# Side-chain changes in a nanobody against L-threonylcarbamoyladenylate synthase

The target, L-threonylcarbamoyladenylate synthase from Thermoplasmata: MVKLDFYRAIDALKNGNIIVYPTDTLYGLGADIYNDDAVRKVFIIKNRSFDNPLSVAVSNIDEIDKIAFLNEKSRGLAEAFLPGGLTIILKKRNVISDVVTAGLNKVAVRIPDNKVALELLSRFGPLTATSANIHGKKTPFIIKDILMQFKKDDISEYLDIGKICGKPSTIVDASGENIKIVRLGVVSEKDILDAI

The starting nanobody: QVQLQESGGGLVQAGGSLRVSCAASGRTFDIGIMAWFRQAPGKEREFLAAMFSSGSAFYGDSVRGRFTISRDYAKNSVDLQLDGLRPEDTAVYYCAARLYDSEDYFDPREYYWGQGTQVTVSS

A model of the two together, with the target as the first chain:
Amino acid sequence: MVKLDFYRAIDALKNGNIIVYPTDTLYGLGADIYNDDAVRKVFIIKNRSFDNPLSVAVSNIDEIDKIAFLNEKSRGLAEAFLPGGLTIILKKRNVISDVVTAGLNKVAVRIPDNKVALELLSRFGPLTATSANIHGKKTPFIIKDILMQFKKDDISEYLDIGKICGKPSTIVDASGENIKIVRLGVVSEKDILDAI
Amino acid sequence: QVQLQESGGGLVQAGGSLRVSCAASGRTFDIGIMAWFRQAPGKEREFLAAMFSSGSAFYGDSVRGRFTISRDYAKNSVDLQLDGLRPEDTAVYYCAARLYDSEDYFDPREYYWGQGTQVTVSS
């Protein structure tokens, strides 16, 4: 039985450092969303433009409500598809830093369908949710390839569960009155329409 | 509607300093980002620095440590302090703004642009 070192990962996050953690889609780069310096490190090591917002992962729907506004439609989507392959863009609460959202009044949130991710998020709190790749480079499926893509000191800890090659999430914008499908992925348009 | 007006450009000797300012009018309370870019002749527009409405800042690699973005509340402007200027810093300096409520979450390229201010650094 492989034993993951959640204590080392959580300690790294508490110190404002970056970790790699698994999700149902890809390995993600995790930083404490309440630590602006840690979030800036994510942009820097990815070579990601300052105006390109990051998504946020949380452990459950109650945690979504702490960082964003849920209405009847968006709560219905969350209850139907989360944990899972749906990312929901919602109007953000003021607790979410402009650095995370790239100066927008919206935040993209997800609850990953991965036991390791959910345990980490439950024990630590919300994390950035962005794929573990440098901008313009292929997204790695295994930790070995992530290690080869990033500098030695960019990432403090890795929660390795082997190969992850899941389908990308479906993205909906539910920040306004109407639901807008931004990107189709694992959750079909029909299933979304049936749930609202 | 956001309108941006740059000021403070001019001629300066190498090693010198200038402060460029960007005043915004119109929907100024809805601005989520104020940013500075520059464009030298024959080159692509280059990102220099950005300031979010929260006061947080980002800097481009080529100017980190030499340029400082700040808000001047007395003038209601976002300024860029240009220190240690070199002849290769000669360019038109542009202010840009993006609204907090942009419709395009994943492609937020809806910037309003100023007309630019010339900075010329002599050797």
């Amino acid at each position: 039985m492989v034993k993951l070192d959640f204590y080392r990962a959580i300690d790294a996050l508490k110190n404002g450092n970056i970790i790699v953690y698994p999700t149902d889609t890809l390995y993600g780069l995790g930083a404490d969303i309440y630590n602006d310096d840690a979030v800036r490190k994510v942009f820097i090591i990815k070579n990601r433009s300052f105006d390109n917002p990051l998504s946020v992962a949380v452990s459950n729907i109650d945690e979504i409500d702490k960082i964003a506004f849920l209405n009847e439609k968006s709560r219905g989507l969350a209850e139907a598809f989360l944990p899972g392959g749906l990312t929901i863009i919602l109007k953000k609460r003021n607790v979410i830093s402009d650095v995370v959202t790239a100066g927008l009044n919206k935040v993209a949130v997800r609850i990953p369908d991965n036991k390791v991710a959910l345990e980490l998020l439950s024990r630590f709190g919300p994390l950035t949710a962005t794929s573990a790749n440098i901008h313009g480079k292929k997204t790695p499926f295994i930790i070995k390839d992530i290690l080869m893509q990033f500098k030695k000191d960019d990432i403090s800890e890795y929660l390795d569960i082997g190969k992850i090659c899941g389908k990308p999430s479906t993205i909906v914008d539910a920040s306004g009155e109407n639901i807008k499908i931004v990107r189709l992925g694992v959750v079909s348009e029909k299933d979304i329409l049936d749930a609202i | 509607q956001v309108q941006l007006q740059e000021s403070g450009g001019g001629l300066v000797q190498a090693g010198g300093s200038l402060r460029v300012s960007c005043a915004a009018s119109g929907r100024t309370f809805d601005i989520g980002i104020m940013a500075w870019f520059r464009q030298a002749p024959g080159k692509e527009r280059e990102f220099l620095a950005a300031m979010f409405s929260s006061g947080s800042a980002f800097y481009g690699d080529s100017v980190r440590g030499r340029f400082t973005i700040s808000r001047d509340y007395a003038k209601n402007s976002v300024d860029l302090q240009l220190d240690g200027l070199r002849p290769e810093d000669t360019a038109v300096y542009y202010c840009a703004a993006r609204l907090y409520d942009s419709e395009d979450y994943f492609d937020p390229r809806e910037y309003y642009w100023g007309q630019g201010t010339q900075v010329t650094v002599s050797s």

The site included the target's helical residues Arg40, Phe43, Asp98 and Val99, loops spanning Phe50 to Leu54 and Ala102 to Asn105, and strand residues such as Ile89 and Lys106. Numbering runs sequentially along each chain, with no antibody scheme.

All structures and binding outcomes here were predicted by computation, and none came from an experiment. Each round was compared with the baseline, the best design up to that point.

## Round 1: Tyr100 to Gln

Changing Tyr100 to Gln in CDR3 made the design rank far higher. The tyrosine had packed against the target's Lys92, Gly103, Leu104 and Asn105. Glutamine touched only Asn105, keeping their backbone-to-backbone hydrogen bond.

Elsewhere, the binder's Ser102 gained a backbone hydrogen bond to target Lys106, its Tyr105 bonded to the backbone of target Leu54, and its Phe106 reached target Ala108, although its Phe52 left target Phe50. The slimmer side chain may have let CDR3 settle more favorably. This design became the baseline.

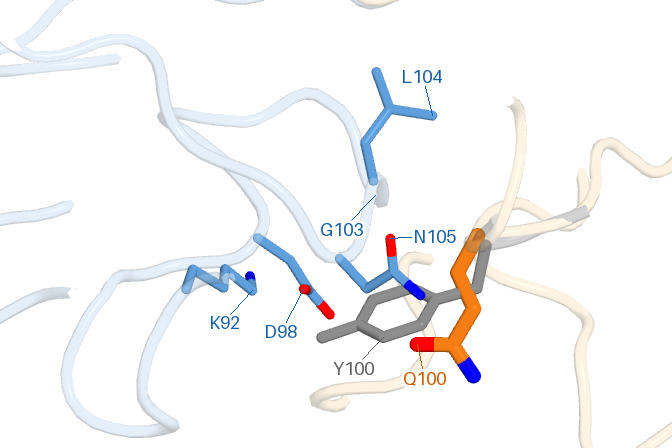
Tyr100 to Gln near target Lys92, Gly103, Leu104 and Asn105, with the old side chain gray, the new one orange and target residues blue. Only one of the repeated predictions is pictured each time, with dashes for its possible hydrogen bonds; the description keeps to bonds found in a majority of the models.

## Round 2: Phe52 to Tyr

With Phe52 changed to Tyr in CDR2, computed binding fell sharply. The phenylalanine had lain against the target's Asp98, Val99, Ala102 and Gly103, whereas the variant had no reliable pose. That snug patch may have offered the added hydroxyl neither room nor a partner.

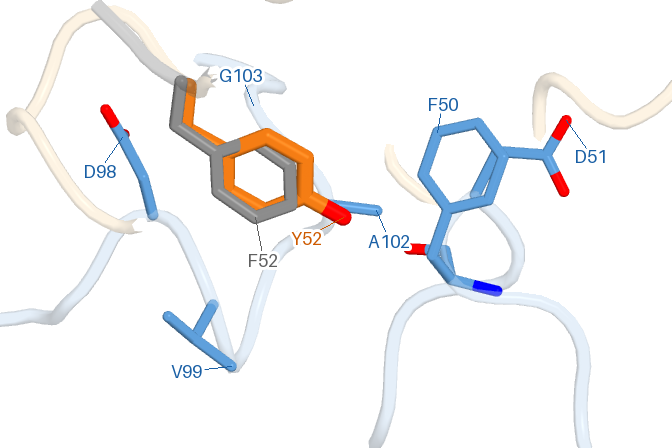
Phe52 to Tyr, overlaid on the earlier pose, near target Asp98, Val99, Ala102 and Gly103.

## Round 3: Arg98 to Tyr and Phe106 to Leu

These CDR3 changes, Arg98 to Tyr and Phe106 to Leu, were far inferior by the score. The arginine had hydrogen-bonded to the backbone of target Asp51 and Ala102, and the phenylalanine had rested on target Ala108 and Ile171. Tyrosine lacks arginine's several hydrogen-bond donors and leucine offers less surface than phenylalanine, so either could explain why no dependable pose emerged.

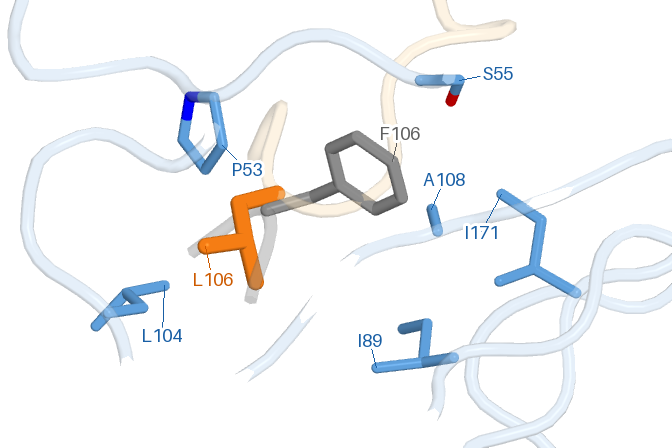
Phe106 to Leu, with target Ile89, Ala108 and Ile171.

## Round 4: Ala50 to Arg and Ala57 to Tyr

Changing Ala50 to Arg and Ala57 to Tyr, both in CDR2, ranked far lower. Arg50 retained alanine's contact with target Phe50 and added a salt bridge to target Asp51. Tyr57 only grazed target Arg40, to which alanine had made a backbone hydrogen bond.

The binder's Ile33 and Phe47 also lost target Phe50, and its Ser53 lost a hydrogen bond to target Asp98. Added bulk may have outweighed the salt bridge, but the two changes could not be separated.

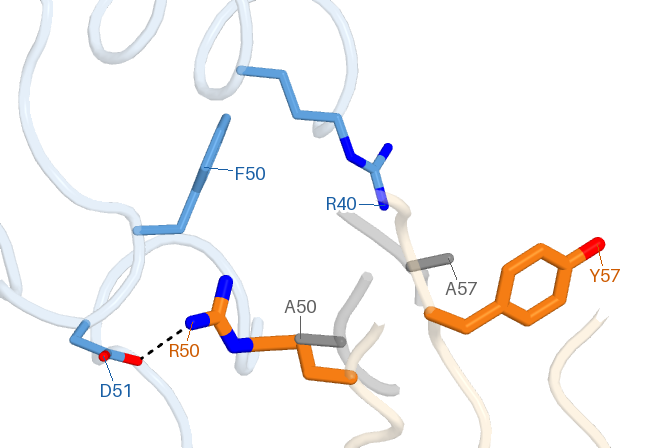
Ala50 to Arg and Ala57 to Tyr, with target Arg40, Phe50 and Asp51.

## Round 5: Gly32 to Ser and Phe52 to Tyr

Computed binding went down steeply when Gly32 to Ser in CDR1 accompanied Phe52 to Tyr. The glycine had just brushed target Gly103, and serine made no lasting contact. The pose shifted, with Tyr52 leaving phenylalanine's patch to hydrogen-bond to the backbone of target Leu184. The backbone bonds from the binder's Gln100 and Ser102 disappeared. Tyr52 had already done poorly alone, and Ser32 did not rescue it.

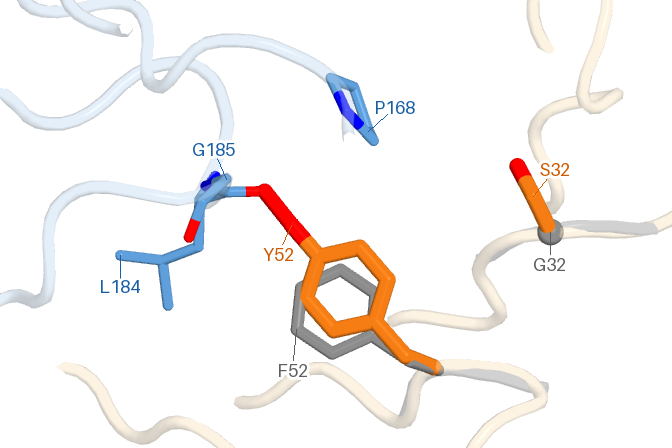
Phe52 to Tyr and Gly32 to Ser, with the old binder overlaid on the new pose, and target Pro168, Leu184 and Gly185.

## Round 6: Ala50 to Trp

Ala50 to Trp in CDR2 ranked far below the baseline. Tryptophan touched target Asp51 as well as alanine's partner, target Phe50. However, the binder's Ile33 and Phe47 again lost that ring, and its Phe58 came off target Phe43. Arginine and tryptophan differ in chemistry but share bulk, which suggested that alanine left the space needed for target Phe50 to nestle among binder residues.

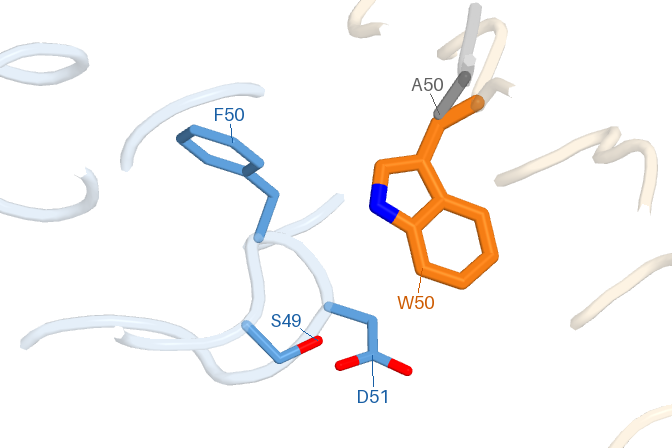
Ala50 to Trp beside target Ser49, Phe50 and Asp51.

## Round 7: Ser54 to Asp

The CDR2 change Ser54 to Asp was far inferior by the score. Serine had sat against target Asp98, hydrogen-bonding through both backbone and side chain. The variant could not be placed with confidence. Aspartate probably removed a useful donor while bringing two negative charges together.

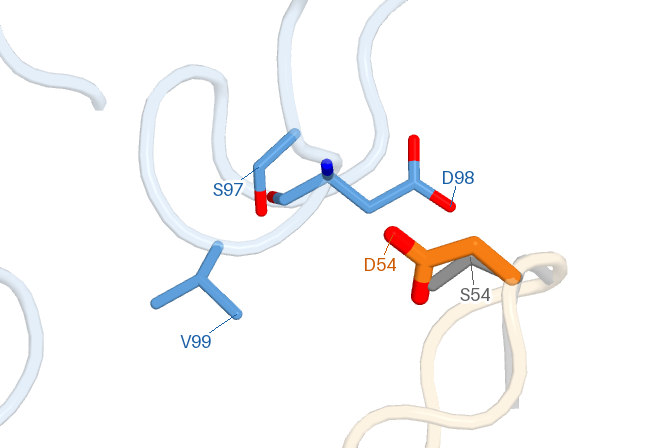
Ser54 to Asp, overlaid on the earlier pose, beside target Ser97, Asp98 and Val99.

## Round 8: Tyr105 to Arg and Tyr111 to Phe

Changing Tyr105 to Arg and Tyr111 to Phe in CDR3 lowered computed binding. Tyr105 had packed among the target's Pro53, Ile89, Leu104, Lys106, Val107 and Ala108 and bonded to the backbone of Leu54. Arginine kept only Ile89. Phe111, lacking a hydroxyl, exchanged a hydrogen bond to target Asp51 for packing on target Phe50 and Asp51. The binder's Phe106 also lost its contacts, and either change could have been responsible.

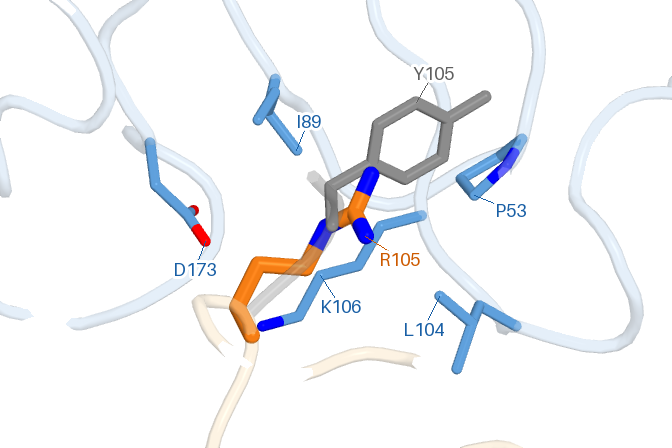
Tyr105 to Arg, with the old binder overlaid on the new pose, near target Pro53, Ile89, Leu104 and Lys106.

## Round 9: Tyr105 to Gln

Tyr105 to Gln ranked lower. Of tyrosine's partners, glutamine retained only target Pro53 and Leu104. The binder's Glu103 gained a salt bridge to target Lys180, while CDR2 gained some contacts and lost others, including the backbone bond to target Arg40. A flexible amide apparently filled this largely nonpolar pocket less well than a phenol ring.

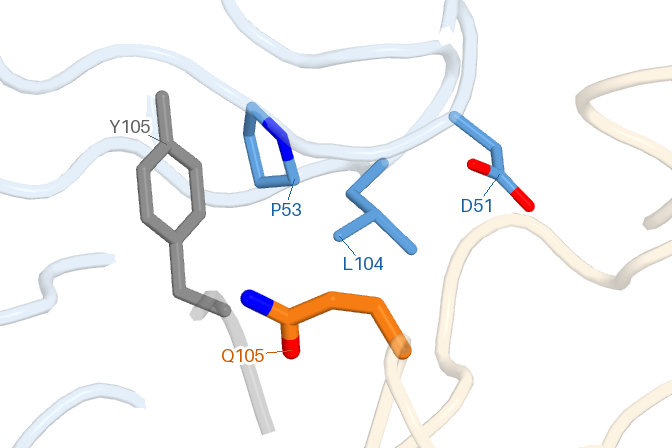
Tyr105 to Gln, with the old binder overlaid on the new pose, near target Asp51, Pro53 and Leu104.

## Round 10: Tyr105 to Glu

With Tyr105 changed to Glu, computed binding dropped a long way. Glutamate held none of tyrosine's contacts, the pose moved, and CDR2 lost contacts with target Arg40, Asp98 and Gly103. The loss exceeded that with the similarly sized glutamine, suggesting an extra cost for placing negative charge in the pocket.

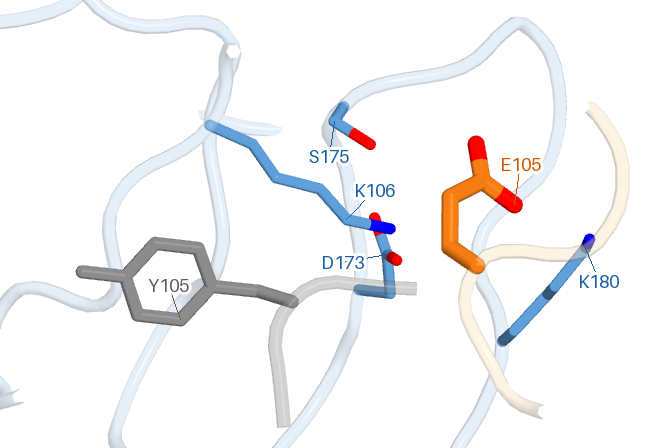
Tyr105 to Glu, with the old binder overlaid on the new pose, and target Lys106, Asp173 and Lys180.

## Round 11: Ile33 to Leu and Tyr111 to Met

The pairing of Ile33 to Leu in CDR1 with Tyr111 to Met in CDR3 ranked much lower. Leucine kept isoleucine's contact with target Phe50 but lost target Ala102. Methionine touched target Asp51 without tyrosine's hydrogen bond. The altered branching, the missing hydroxyl or both may have mattered.

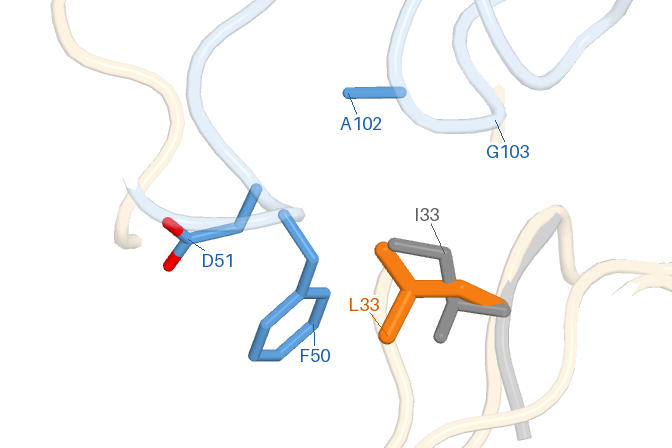
Ile33 to Leu, with target Phe50, Asp51, Ala102 and Gly103.

## Round 12: Ala57 to Thr and Arg109 to Lys

Ala57 to Thr in CDR2, together with Arg109 to Lys in CDR3, was superior by the score. Threonine preserved alanine's backbone hydrogen bond to target Arg40, and neither residue at binder position 109 touched the target consistently. The contacts did not explain the gain, and neither change could be credited alone. Both joined Gln100 in the new baseline.

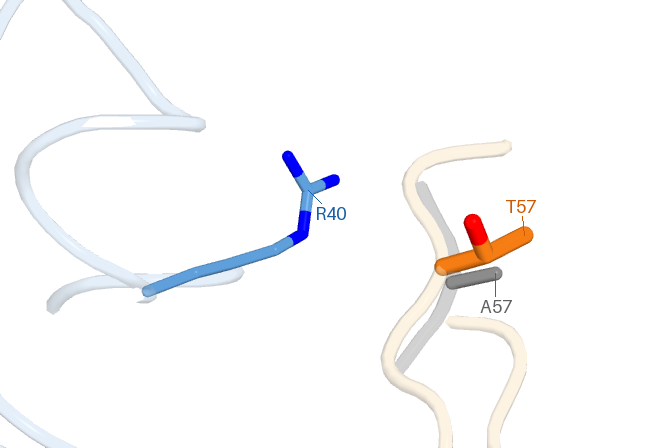
Ala57 to Thr beside target Arg40.

## Round 13: Tyr111 to Asn

Computed binding went far down with Tyr111 to Asn in CDR3. In this baseline, tyrosine both packed against and hydrogen-bonded to target Asp51. Asparagine made no stable contact, and the binder's Ser53 lost its backbone bond to target Asp98. Although asparagine can donate hydrogen bonds, it was probably too short to reach.

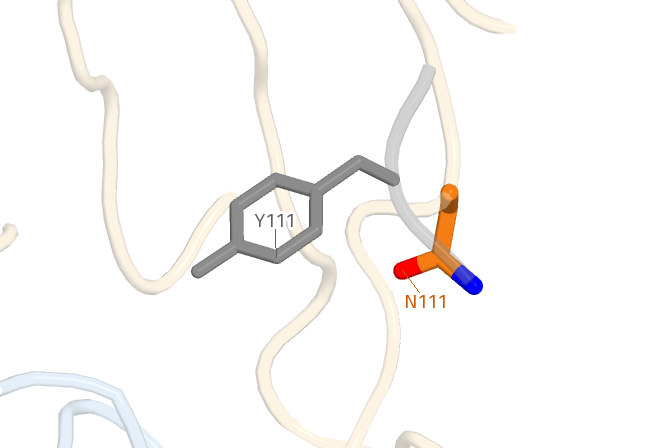
Tyr111 to Asn, with the old binder overlaid on the new pose and no target residue near enough to draw.

## Round 14: Ser56 to Ile and Tyr105 to His

The design carrying Ser56 to Ile in CDR2 and Tyr105 to His in CDR3 ranked lower. Isoleucine replaced serine's hydrogen bond to target Asp36 with packing on target Asp36 and Val99. Histidine kept much of tyrosine's pocket but lost target Val107, Ala108 and the bond to Leu54. A shorter ring was a plausible cause, though isoleucine's share remained unknown.

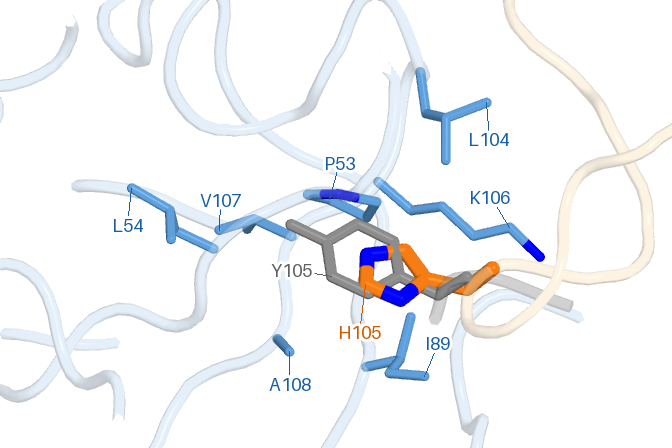
Tyr105 to His, with target Pro53, Leu54, Ile89, Leu104, Val107 and Ala108.

## Round 15: Ser56 to Ala

Ser56 to Ala left computed binding essentially unchanged, and the baseline stayed. Alanine gave up the hydrogen bond to target Asp36 and only skimmed target Asp36, Arg40 and Val99. That bond apparently contributed little, perhaps because water could satisfy the same groups.

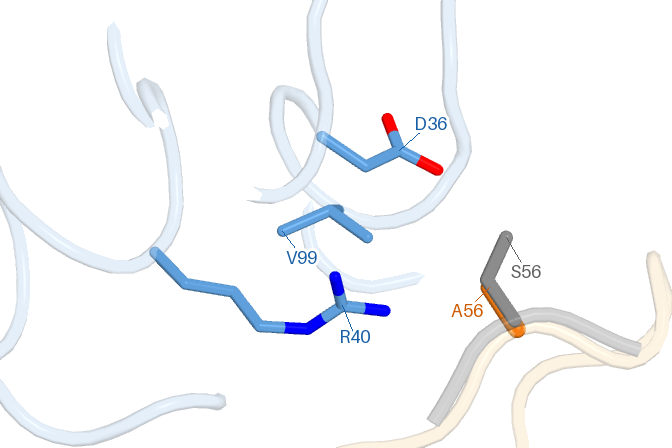
Ser56 to Ala near target Asp36, Arg40 and Val99.

## Round 16: Phe58 to Asp and Ser102 to Phe

Phe58 to Asp in CDR2 with Ser102 to Phe in CDR3 was far inferior by the score. Phe58 had packed on target Arg40, Phe43 and Phe50, and Ser102 had made a backbone hydrogen bond to target Lys106. The variant had no trustworthy pose. Either a charge in the aromatic cluster or added bulk in CDR3 could have upset the fit.

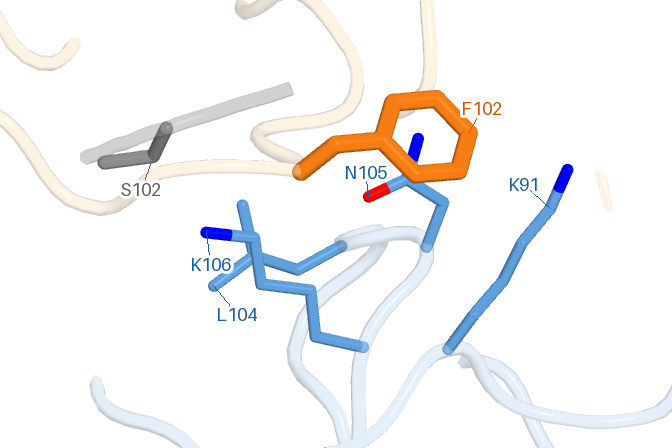
Ser102 to Phe, overlaid on the earlier pose, near target Lys91, Leu104, Asn105 and Lys106.

## Round 17: Ser54 to Asp

Ser54 to Asp, made this time alongside Thr57 and Lys109, again ranked far lower. Serine had held the same hydrogen bonds to target Asp98, and the variant's placement was again uncertain. The repeat was consistent with repulsion between the two carboxylates.

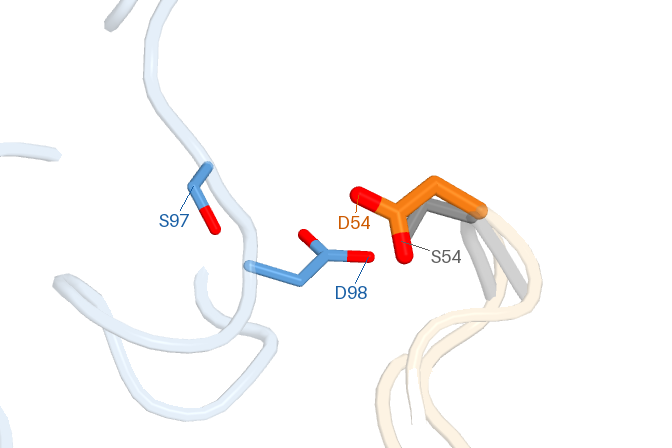
Ser54 to Asp, overlaid on the earlier pose, beside target Ser97 and Asp98.

## The final design

The best design came from round 12 and carried Tyr100 to Gln, Ala57 to Thr and Arg109 to Lys. It ranked far higher than the start, with a confidently predicted interface.

Its sequence: QVQLQESGGGLVQAGGSLRVSCAASGRTFDIGIMAWFRQAPGKEREFLAAMFSSGSTFYGDSVRGRFTISRDYAKNSVDLQLDGLRPEDTAVYYCAARLQDSEDYFDPKEYYWGQGTQVTVSS

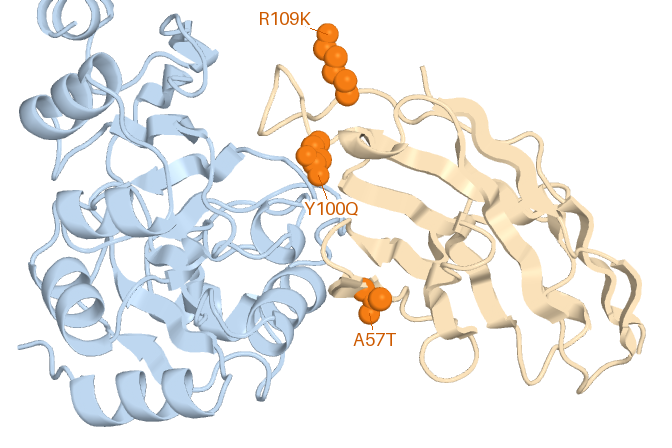
The final complex, with the target pale blue, the binder pale orange and side chains that differ from the start as orange spheres.

## What the predictions favored

The predictions favored a hydrophobic cradle for target Phe50, formed by the binder's Ile33, Ala35, Phe37, Phe47, Ala50 and Phe58, with position 50 kept small. Around target Asp98, they favored Phe over Tyr at binder position 52 and a neutral hydrogen-bond donor at 54, beside Ser53. Ser56 could give way to alanine.

In CDR3, they favored Gln over Tyr at 100, with backbone bonds from 100 and 102 to target Asn105 and Lys106. Tyrosine suited 105, where it filled a pocket and reached the backbone of target Leu54, and 111, where it reached target Asp51. Arg98 and Phe106 also carried contacts but were changed only together, and the benefit of Thr57 and Lys109 was likewise established only as a pair.

The changes to avoid, by these predictions, were bulk at binder position 50, a hydroxyl at 52, negative charge at 54 or 105, and loss of either tyrosine's reach. A new salt bridge did not make up for disturbing the surrounding fit.